# Mutations in a minibinder designed against PhoU

The target is the phosphate-specific transport system accessory protein PhoU from Pseudomonadota.

Target sequence: MDSLNLNKHISGQFNAELESIRTQVMTMGGMVEQQLSDAITAMHNQDSDLAKRVIEGDKNVNMMEVAIDEACVRIIAKRQPTASDLRLVMVISKTIAELERIGDVADKICRTALEKFSQQHQPLLVSLESLGRHTIQMLHDVLDAFARMDIDEAVRILS

Starting binder sequence: MKEEISEEYKRYFKLLREALERIMRIFHSFGGEEAKKIGERLLRSAFKEFEDLEDKFLKILKKE

Folding the sequences together gives this model.
């Protein structure tokens, strides 16, 4: 391995660490999208088993947040981040905090569904399902914007 | 519609509104001009649709 490959290897390790963190954020986002989708389904169908699975699965979202946060701290301590790198890490930190809170919303929807109401109101359930599906689409769009932001920034830096 | 049923559906609605607010906080954390432009277009359209659905929900709730 010559010196050129070593220099590329060092730069590649840094980029791989950043890419790994970004991939974990998108994975966490997908988990939260699924949790919210399942919460809406459990609400609409009064599916107690699905509701219990969403509540239990919220722990996985919380663990993902912790793992990503630790990775961010490690890359800051290990590197001397540029202002651009630090801004990306700050966006990641805020994003995972809000994702965790959206996971909490899914959990709370499911806990509400488990309270077992004596009567369903179908027009309200249909309306709430529509709101829920739209909210999930908004979450998807925000995460897509997050991914596009990172791609555009990386291309700009390299060019 | 009974008061207990109305309170349950109001609770679901408040939770979905909180999720929307959290989504908006993620968007507002973005700093780049291009990401901001994309997000503003998506958020404006999606927020308008959410408000339309919110109006429908509130009208149904009020009739009950």
């Amino acid at each position: 391995m010559d010196s050129l490959n070593l220099n590329k290897h060092i730069s590649g390790q840094f980029n791989a660490e950043l890419e790994s963190i970004r991939t974990q954020v998108m994975t966490m986002g997908g988990m939260v999208e699924q949790q919210l989708s399942d919460a809406i389904t459990a609400m609409h169908n009064q599916d107690s088993d699905l509701a219990k699975r969403v509540i239990e699965g919220d722990k996985n979202v919380n663990m993902m947040e912790v793992a990503i946060d630790e990775a961010c701290v490690r890359i800051i301590a290990k590197r001397q981040p540029t202002a651009s790198d630090l801004r990306l890490v700050m966006v990641i930190s805020k994003t995972i905090a809000e994702l965790e809170r959206i996971g909490d919303v899914a959990d709370k929807i499911c806990r509400t569904a488990l309270e077992k109401f004596s009567q369903q109101h179908q027009p309200l359930l249909v309306s709430l399902e529509s709101l829920g599906r739209h909210t999930i689409q908004m979450l998807h769009d925000v995460l897509d914007a997050f991914a596009r932001m990172d791609i555009d920034e990386a291309v700009r830096i390299l060019s | 519609m009974k008061e207990e049923i109305s309170e349950e559906y109001k609770r679901y609605f408040k939770l979905l509104r909180e999720a929307l607010e959290r989504i908006m906080r993620i968007f507002h954390s973005f700093g780049g001009e291009e990401a901001k432009k994309i997000g503003e277009r998506l958020l404006r359209s999606a927020f308008k649709e959410f408000e339309d659905l919110e109006d429908k929900f509130l009208k149904i709730l009020k009739k009950e």

All structures and changes in binding described here are computed, not measured.

## Ile5Leu/Arg11Glu/Glu18Asn/Arg22His

Ile5Leu/Arg11Glu/Glu18Asn/Arg22His is of interest because it leaves predicted binding essentially unchanged. Binder position 11 loses its salt bridge to target Glu115, and His22 replaces a salt bridge to target Glu98 with a hydrogen bond. Removing a positive charge beside target Arg101 may compensate. The starting design remains the template, the best design so far.

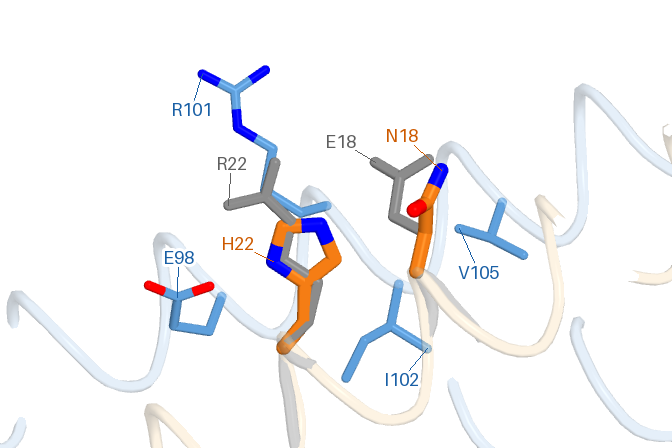
Arg22His and Glu18Asn (old side chains gray, new orange) near target Glu98, Arg101, Ile102 and Val105 (blue). Only one of the repeated predictions is pictured each time, with dashes for its possible hydrogen bonds; the text follows the consensus of the predictions, so the two can differ.

## Glu8Arg/Ile26Met/Leu42Phe/Leu53Met

Given Glu8Arg/Ile26Met/Leu42Phe/Leu53Met, predicted binding stays level. Both methionines keep their predecessors' partners, as suits conservative hydrophobic exchanges. Binder Arg8 hydrogen-bonds to the target backbone and Phe42 reaches target Asp141, without net benefit.

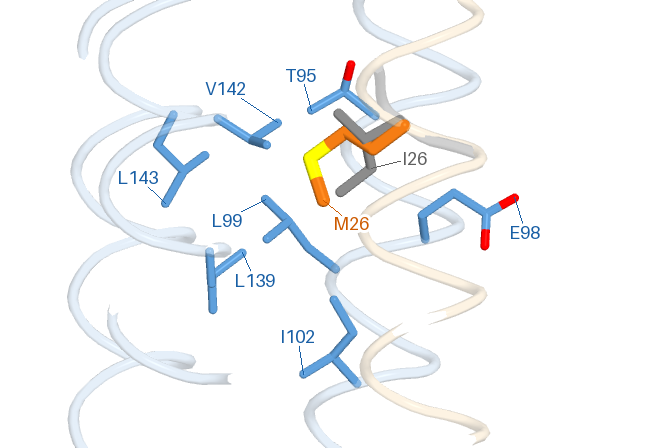
Ile26Met among target Thr95, Glu98, Leu99 and Val142.

## Ile5Thr/Glu8Ile/Phe13Leu/Leu43Phe

Modeling suggests that, upon Ile5Thr/Glu8Ile/Phe13Leu/Leu43Phe, the binder gains affinity. Its Thr5 hydrogen-bonds to the backbone of target Ser118, Ile8 replaces a charge against target Phe117, and Leu13 shifts from target Leu131 to Leu128. On the second helix, Phe43 rests against target Met138 and Val142. Better hydrophobic matching plausibly contributes, although no mutation is isolated. This candidate becomes the template.

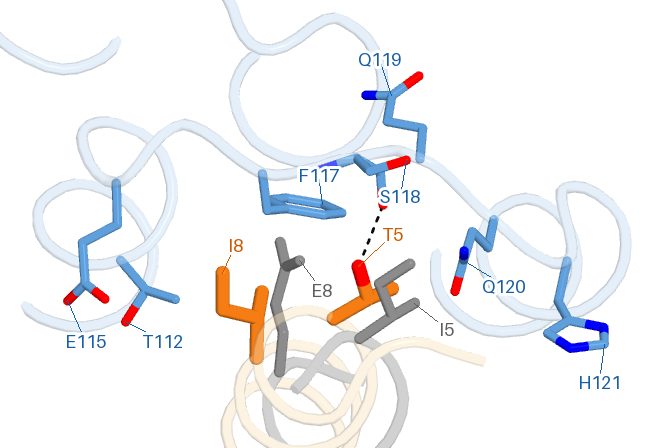
Glu8Ile and Ile5Thr beside target Phe117, Ser118 and Gln119.

## Lys2Tyr/Ile8Ala/Leu15Arg/Ser45Gly

Per the model, binding after Lys2Tyr/Ile8Ala/Leu15Arg/Ser45Gly moves neither up nor down relative to the template. Binder Ala8 still meets target Phe117, suggesting that bulk is optional there. Arg15 stays against target Lys108 and Ile109, perhaps through its aliphatic stem. The template is kept.

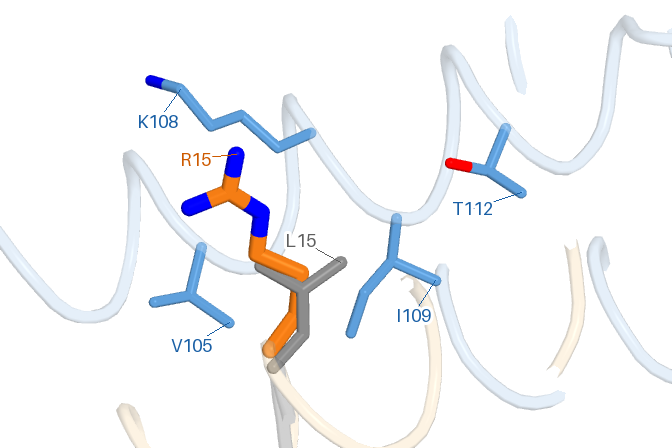
Leu15Arg near target Val105, Lys108 and Ile109.

## Ser29Asp/Phe30Ile/Ala46Phe/Glu49Gln

Ser29Asp/Phe30Ile/Ala46Phe/Glu49Gln merits a look because it hardly shifts computed binding. Binder Phe30 spans target Val91, Val142, Ala145, Phe146 and Met149, whereas Ile30 retains only Phe146. Asp29 also brings a like charge near target Glu98. New packing of binder Phe46 against target Met138 may offset these apparent costs.

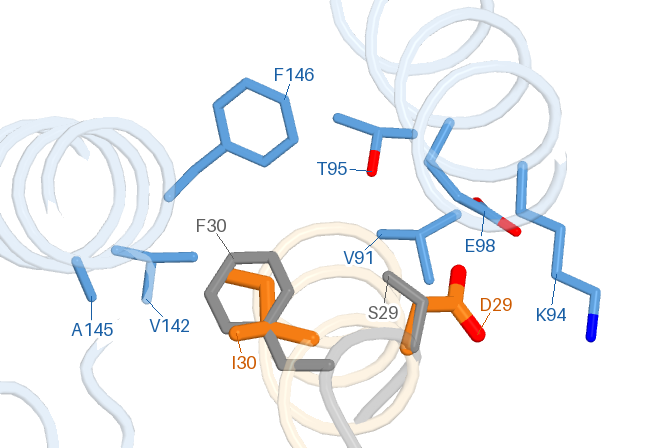
Phe30Ile and Ser29Asp near target Val91, Lys94, Glu98 and Phe146.

## Leu15Ile/Ile26Leu/Phe30Ile/Phe50Asp

With Leu15Ile/Ile26Leu/Phe30Ile/Phe50Asp, predicted binding drops. Binder positions 15 and 26 keep their partners, but Ile30 covers less surface and Asp50 nearly loses target Leu131. Since Ile30 is tolerated in the preceding candidate, a carboxylate facing a leucine is a likelier cause. The mutations are discarded.

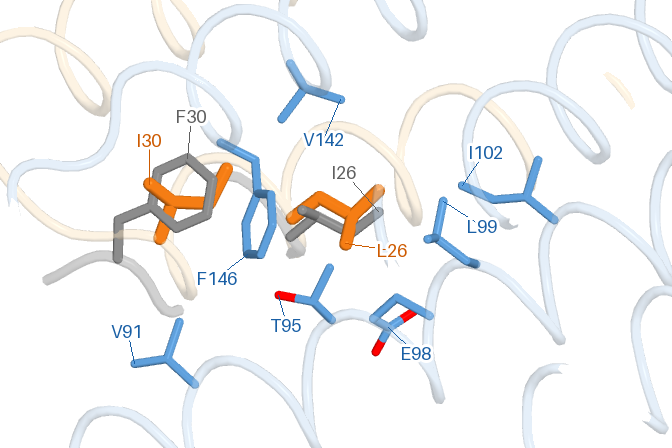
Ile26Leu and Phe30Ile near target Thr95, Leu99, Val142 and Phe146.

## Ala19Pro/Phe27His/Phe30Met/Phe50Leu

Modeling indicates that, with Ala19Pro/Phe27His/Phe30Met/Phe50Leu, the binder retains its affinity. Its Leu50 preserves contact with target Leu131, and Met30 with target Ala145, Phe146 and Met149, so neither position appears to require a ring. Pro19 lies against target Ile102 and Val105, which may balance proline's usual cost within a helix. The template stands.

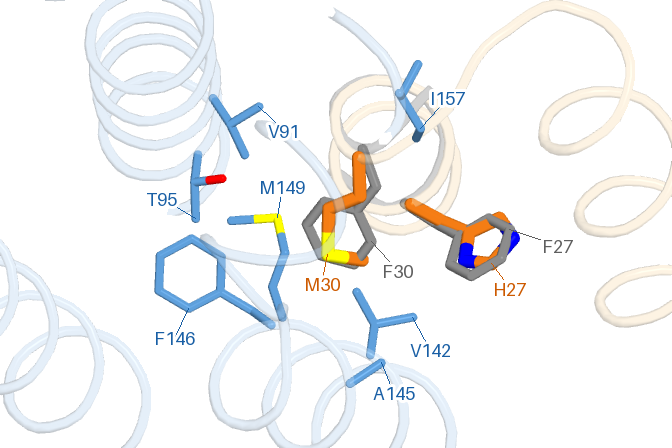
Phe30Met and Phe27His near target Val142, Ala145, Phe146 and Met149.

## Met1His/Lys2Asn/Ile8Phe/Ile23Val

After Met1His/Lys2Asn/Ile8Phe/Ile23Val, modeled binding is on a par with the template. The binder's N-terminus releases target Gln120 and His121, while Phe8 reaches target Met43, Thr112 and Lys116. The shorter Val23 loses target Thr135 but keeps Met138, Leu139 and Val142. These gains and losses may cancel.

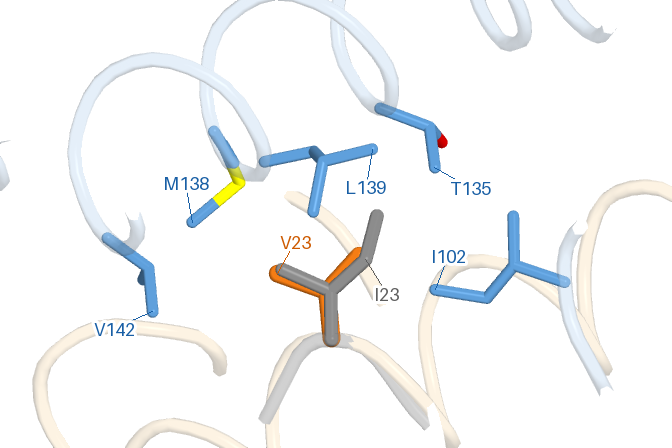
Ile23Val among target Thr135, Met138, Leu139 and Val142.

## Leu20Ile/Ile26Arg/Phe30Val/Glu49Arg

Leu20Ile/Ile26Arg/Phe30Val/Glu49Arg is of interest because it severely impairs predicted binding. Binder Arg26 abandons target Thr95, Leu99 and Val142 and approaches the positively charged target Lys94. Val30 covers less of its hydrophobic patch, and Arg49 lacks the hydrogen bond to target His134. Charge at position 26 is a plausible main cause, though the other mutations may add to it. None is kept.

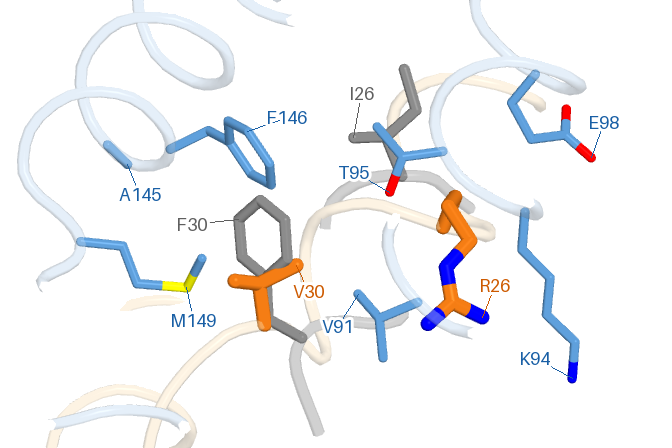
Phe30Val and Ile26Arg near target Lys94, Glu98, Phe146 and Met149.

## Ser6Leu/Arg22Phe/Leu42Lys/Lys56Glu

Given Ser6Leu/Arg22Phe/Leu42Lys/Lys56Glu, predicted binding rises. Binder Phe22 forgoes the salt bridge to target Glu98, removes a like charge beside target Arg101, and lies across that residue, Ile102 and Val105. Contacts at the other mutated positions change little, which points to Phe22 without isolating it. This candidate becomes the template.

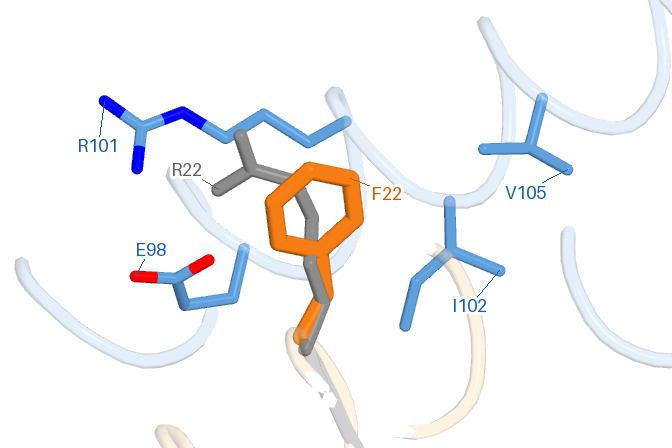
Arg22Phe beside target Glu98, Arg101, Ile102 and Val105.

## Tyr9Leu/Arg25Ile/Ala46Leu/Glu56Leu

Modeling suggests that, upon Tyr9Leu/Arg25Ile/Ala46Leu/Glu56Leu, affinity is maintained. Binder Leu9 loses the hydrogen bond to the backbone of target His121 but still touches target Phe117, Leu125 and Leu128. Ile25 gives up a salt bridge to target Glu98. Neither polar interaction seems indispensable in this combination. The template is unchanged.

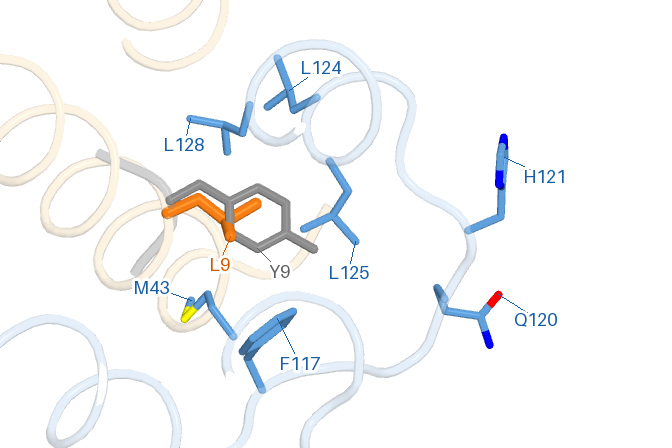
Tyr9Leu near target Phe117, His121, Leu125 and Leu128.

## Lys2Trp/Leu15Tyr/Leu20Phe/Phe30Leu

Per the model, binding after Lys2Trp/Leu15Tyr/Leu20Phe/Phe30Leu moves downward from the template. Binder Leu30 loses target Val91, Val142 and Met149, while the rings at 15 and 20 add bulk without finding new partners. Similar losses at position 30 are tolerated elsewhere, so the contacts do not fully explain the decline.

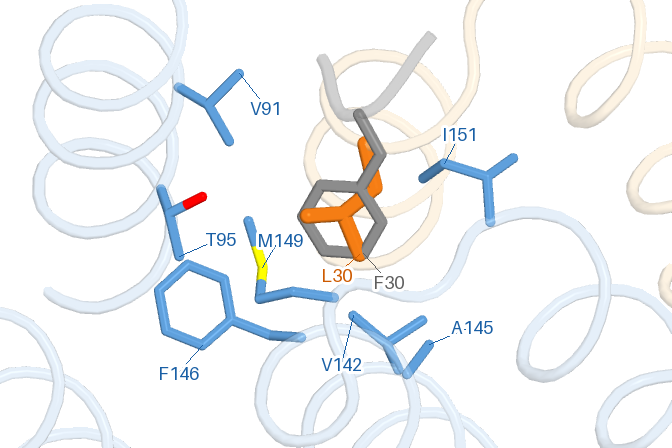
Phe30Leu near target Val91, Val142, Phe146 and Met149.

## Arg11Leu/Leu13Gln/Arg25Lys/Gly31Ser

Arg11Leu/Leu13Gln/Arg25Lys/Gly31Ser merits a look because it leaves predicted binding about where it is. Binder positions 11 and 25 lose their salt bridges to target Glu115 and Glu98, and Gln13 only grazes target Leu128. The bridges may contribute little, as is common where water competes for charged groups. The template is retained.

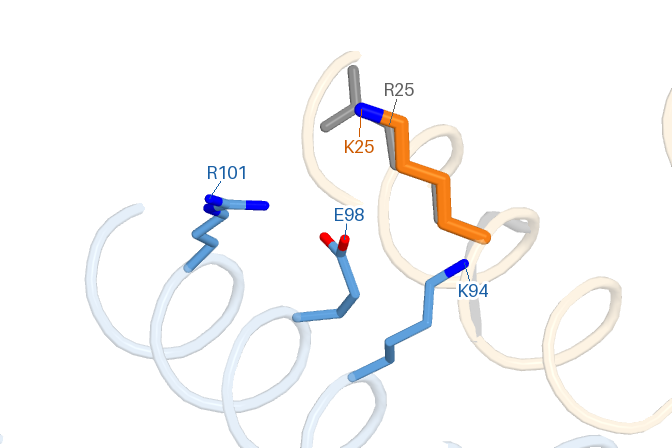
Arg25Lys near target Lys94, Glu98 and Arg101.

## Arg11Gln/Leu16Phe/Arg25Leu/Phe57Gly

With Arg11Gln/Leu16Phe/Arg25Leu/Phe57Gly, computed binding falls. Binder Phe16 additionally reaches target Met43, Ile109 and Leu128, whereas Gly57 all but loses target Leu124. Positions 11 and 25 tolerate other replacements, so crowding by Phe16 or weakening of the second helix by glycine is more plausible. The candidate is set aside.

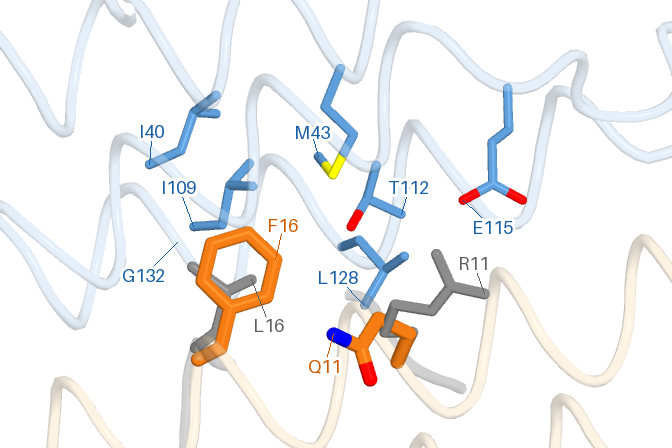
Leu16Phe and Arg11Gln near target Ile40, Met43, Glu115 and Leu128.

## Leu20Tyr/Phe22Arg/Ser29Trp/Phe30Ile

Modeling indicates that, upon Leu20Tyr/Phe22Arg/Ser29Trp/Phe30Ile, the binder loses affinity. Its Arg22 regains the bridge to target Glu98 but again sits near target Arg101 and loses target Val105. Ile30 keeps only target Ala145 and Phe146. The bulkier Tyr20 and Trp29 find no new partners. The cost may be shared, and the template stands.

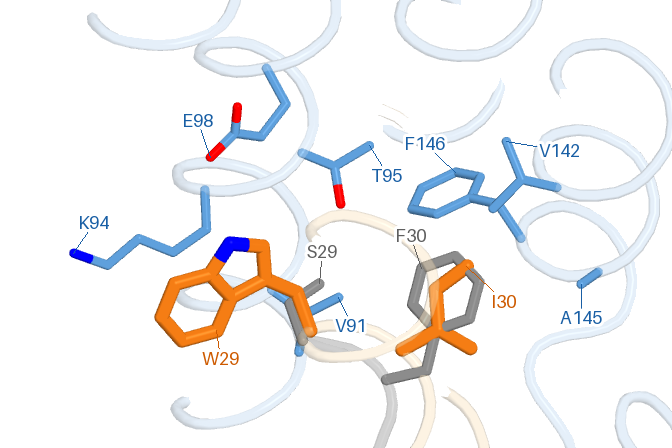
Phe30Ile and Ser29Trp near target Lys94, Ala145 and Phe146.

## Tyr12Asp/Phe22Arg/Phe30Val/Phe57Leu

After Tyr12Asp/Phe22Arg/Phe30Val/Phe57Leu, modeled binding neither rises nor falls appreciably. Binder Asp12 loses target Ile109 and Leu128 but hydrogen-bonds to target Thr112, and Leu57 leaves target Leu124. The contacts do not readily explain this tolerance, which cautions against blaming Arg22 or a smaller residue 30 alone for earlier declines. The template is kept.

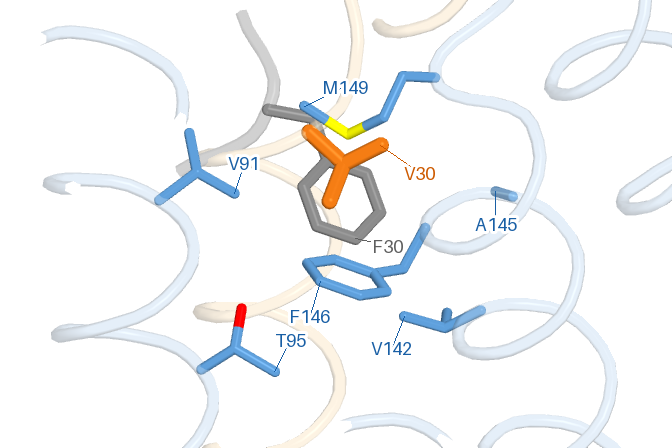
Phe30Val near target Val91, Ala145, Phe146 and Met149.

## Final design

The best design carries Ile5Thr/Glu8Ile/Phe13Leu/Leu43Phe and Ser6Leu/Arg22Phe/Leu42Lys/Lys56Glu. It is predicted to bind far better than the starting design, and its interface is modeled with confidence.

Final binder sequence: MKEETLEIYKRYLKLLREALEFIMRIFHSFGGEEAKKIGERKFRSAFKEFEDLEDEFLKILKKE

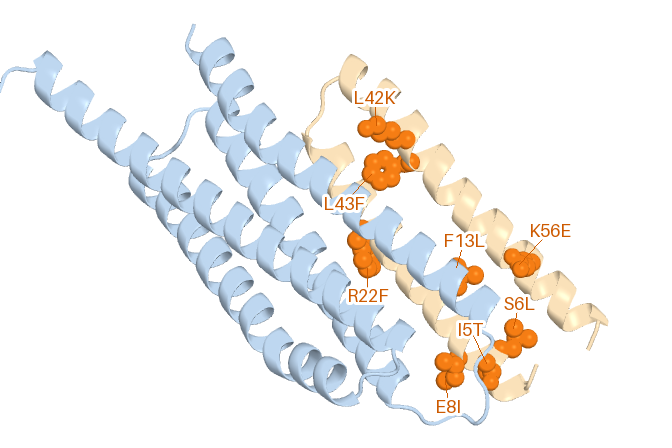
The final complex, with the target pale blue, the binder pale orange and side chains that differ from the start as orange spheres.

The predictions favor a long hydrophobic face on the binder's first helix. Its Thr5, Ile8 and Tyr9 gather around target Phe117, and its Tyr12, Leu13, Leu15 and Leu16 cover target Ile40, Met43, Ile109 and Leu128. Further along, binder Phe22 meets target Ile102 and Val105, while binder Leu20, Ile23, Ile26 and Phe30 cover target Leu99, Met138, Val142 and Phe146. The second helix adds Phe43 against target Met138 and Phe50 against target Leu131.

Because mutations come in groups, individual preferences are inferences. The predictions favor leucine at binder position 20, isoleucine or methionine at 26, and phenylalanine or leucine at 50. Phenylalanine suits 22, 30 and 43, although 22 and 30 accept alternatives in some combinations, and the salt bridges from 11 and 25 appear optional. The changes to avoid are those seen only in candidates with weaker predicted binding, notably arginine at 26, aspartate at 50, aromatic bulk at 15, 16 or 20, and glycine at 57.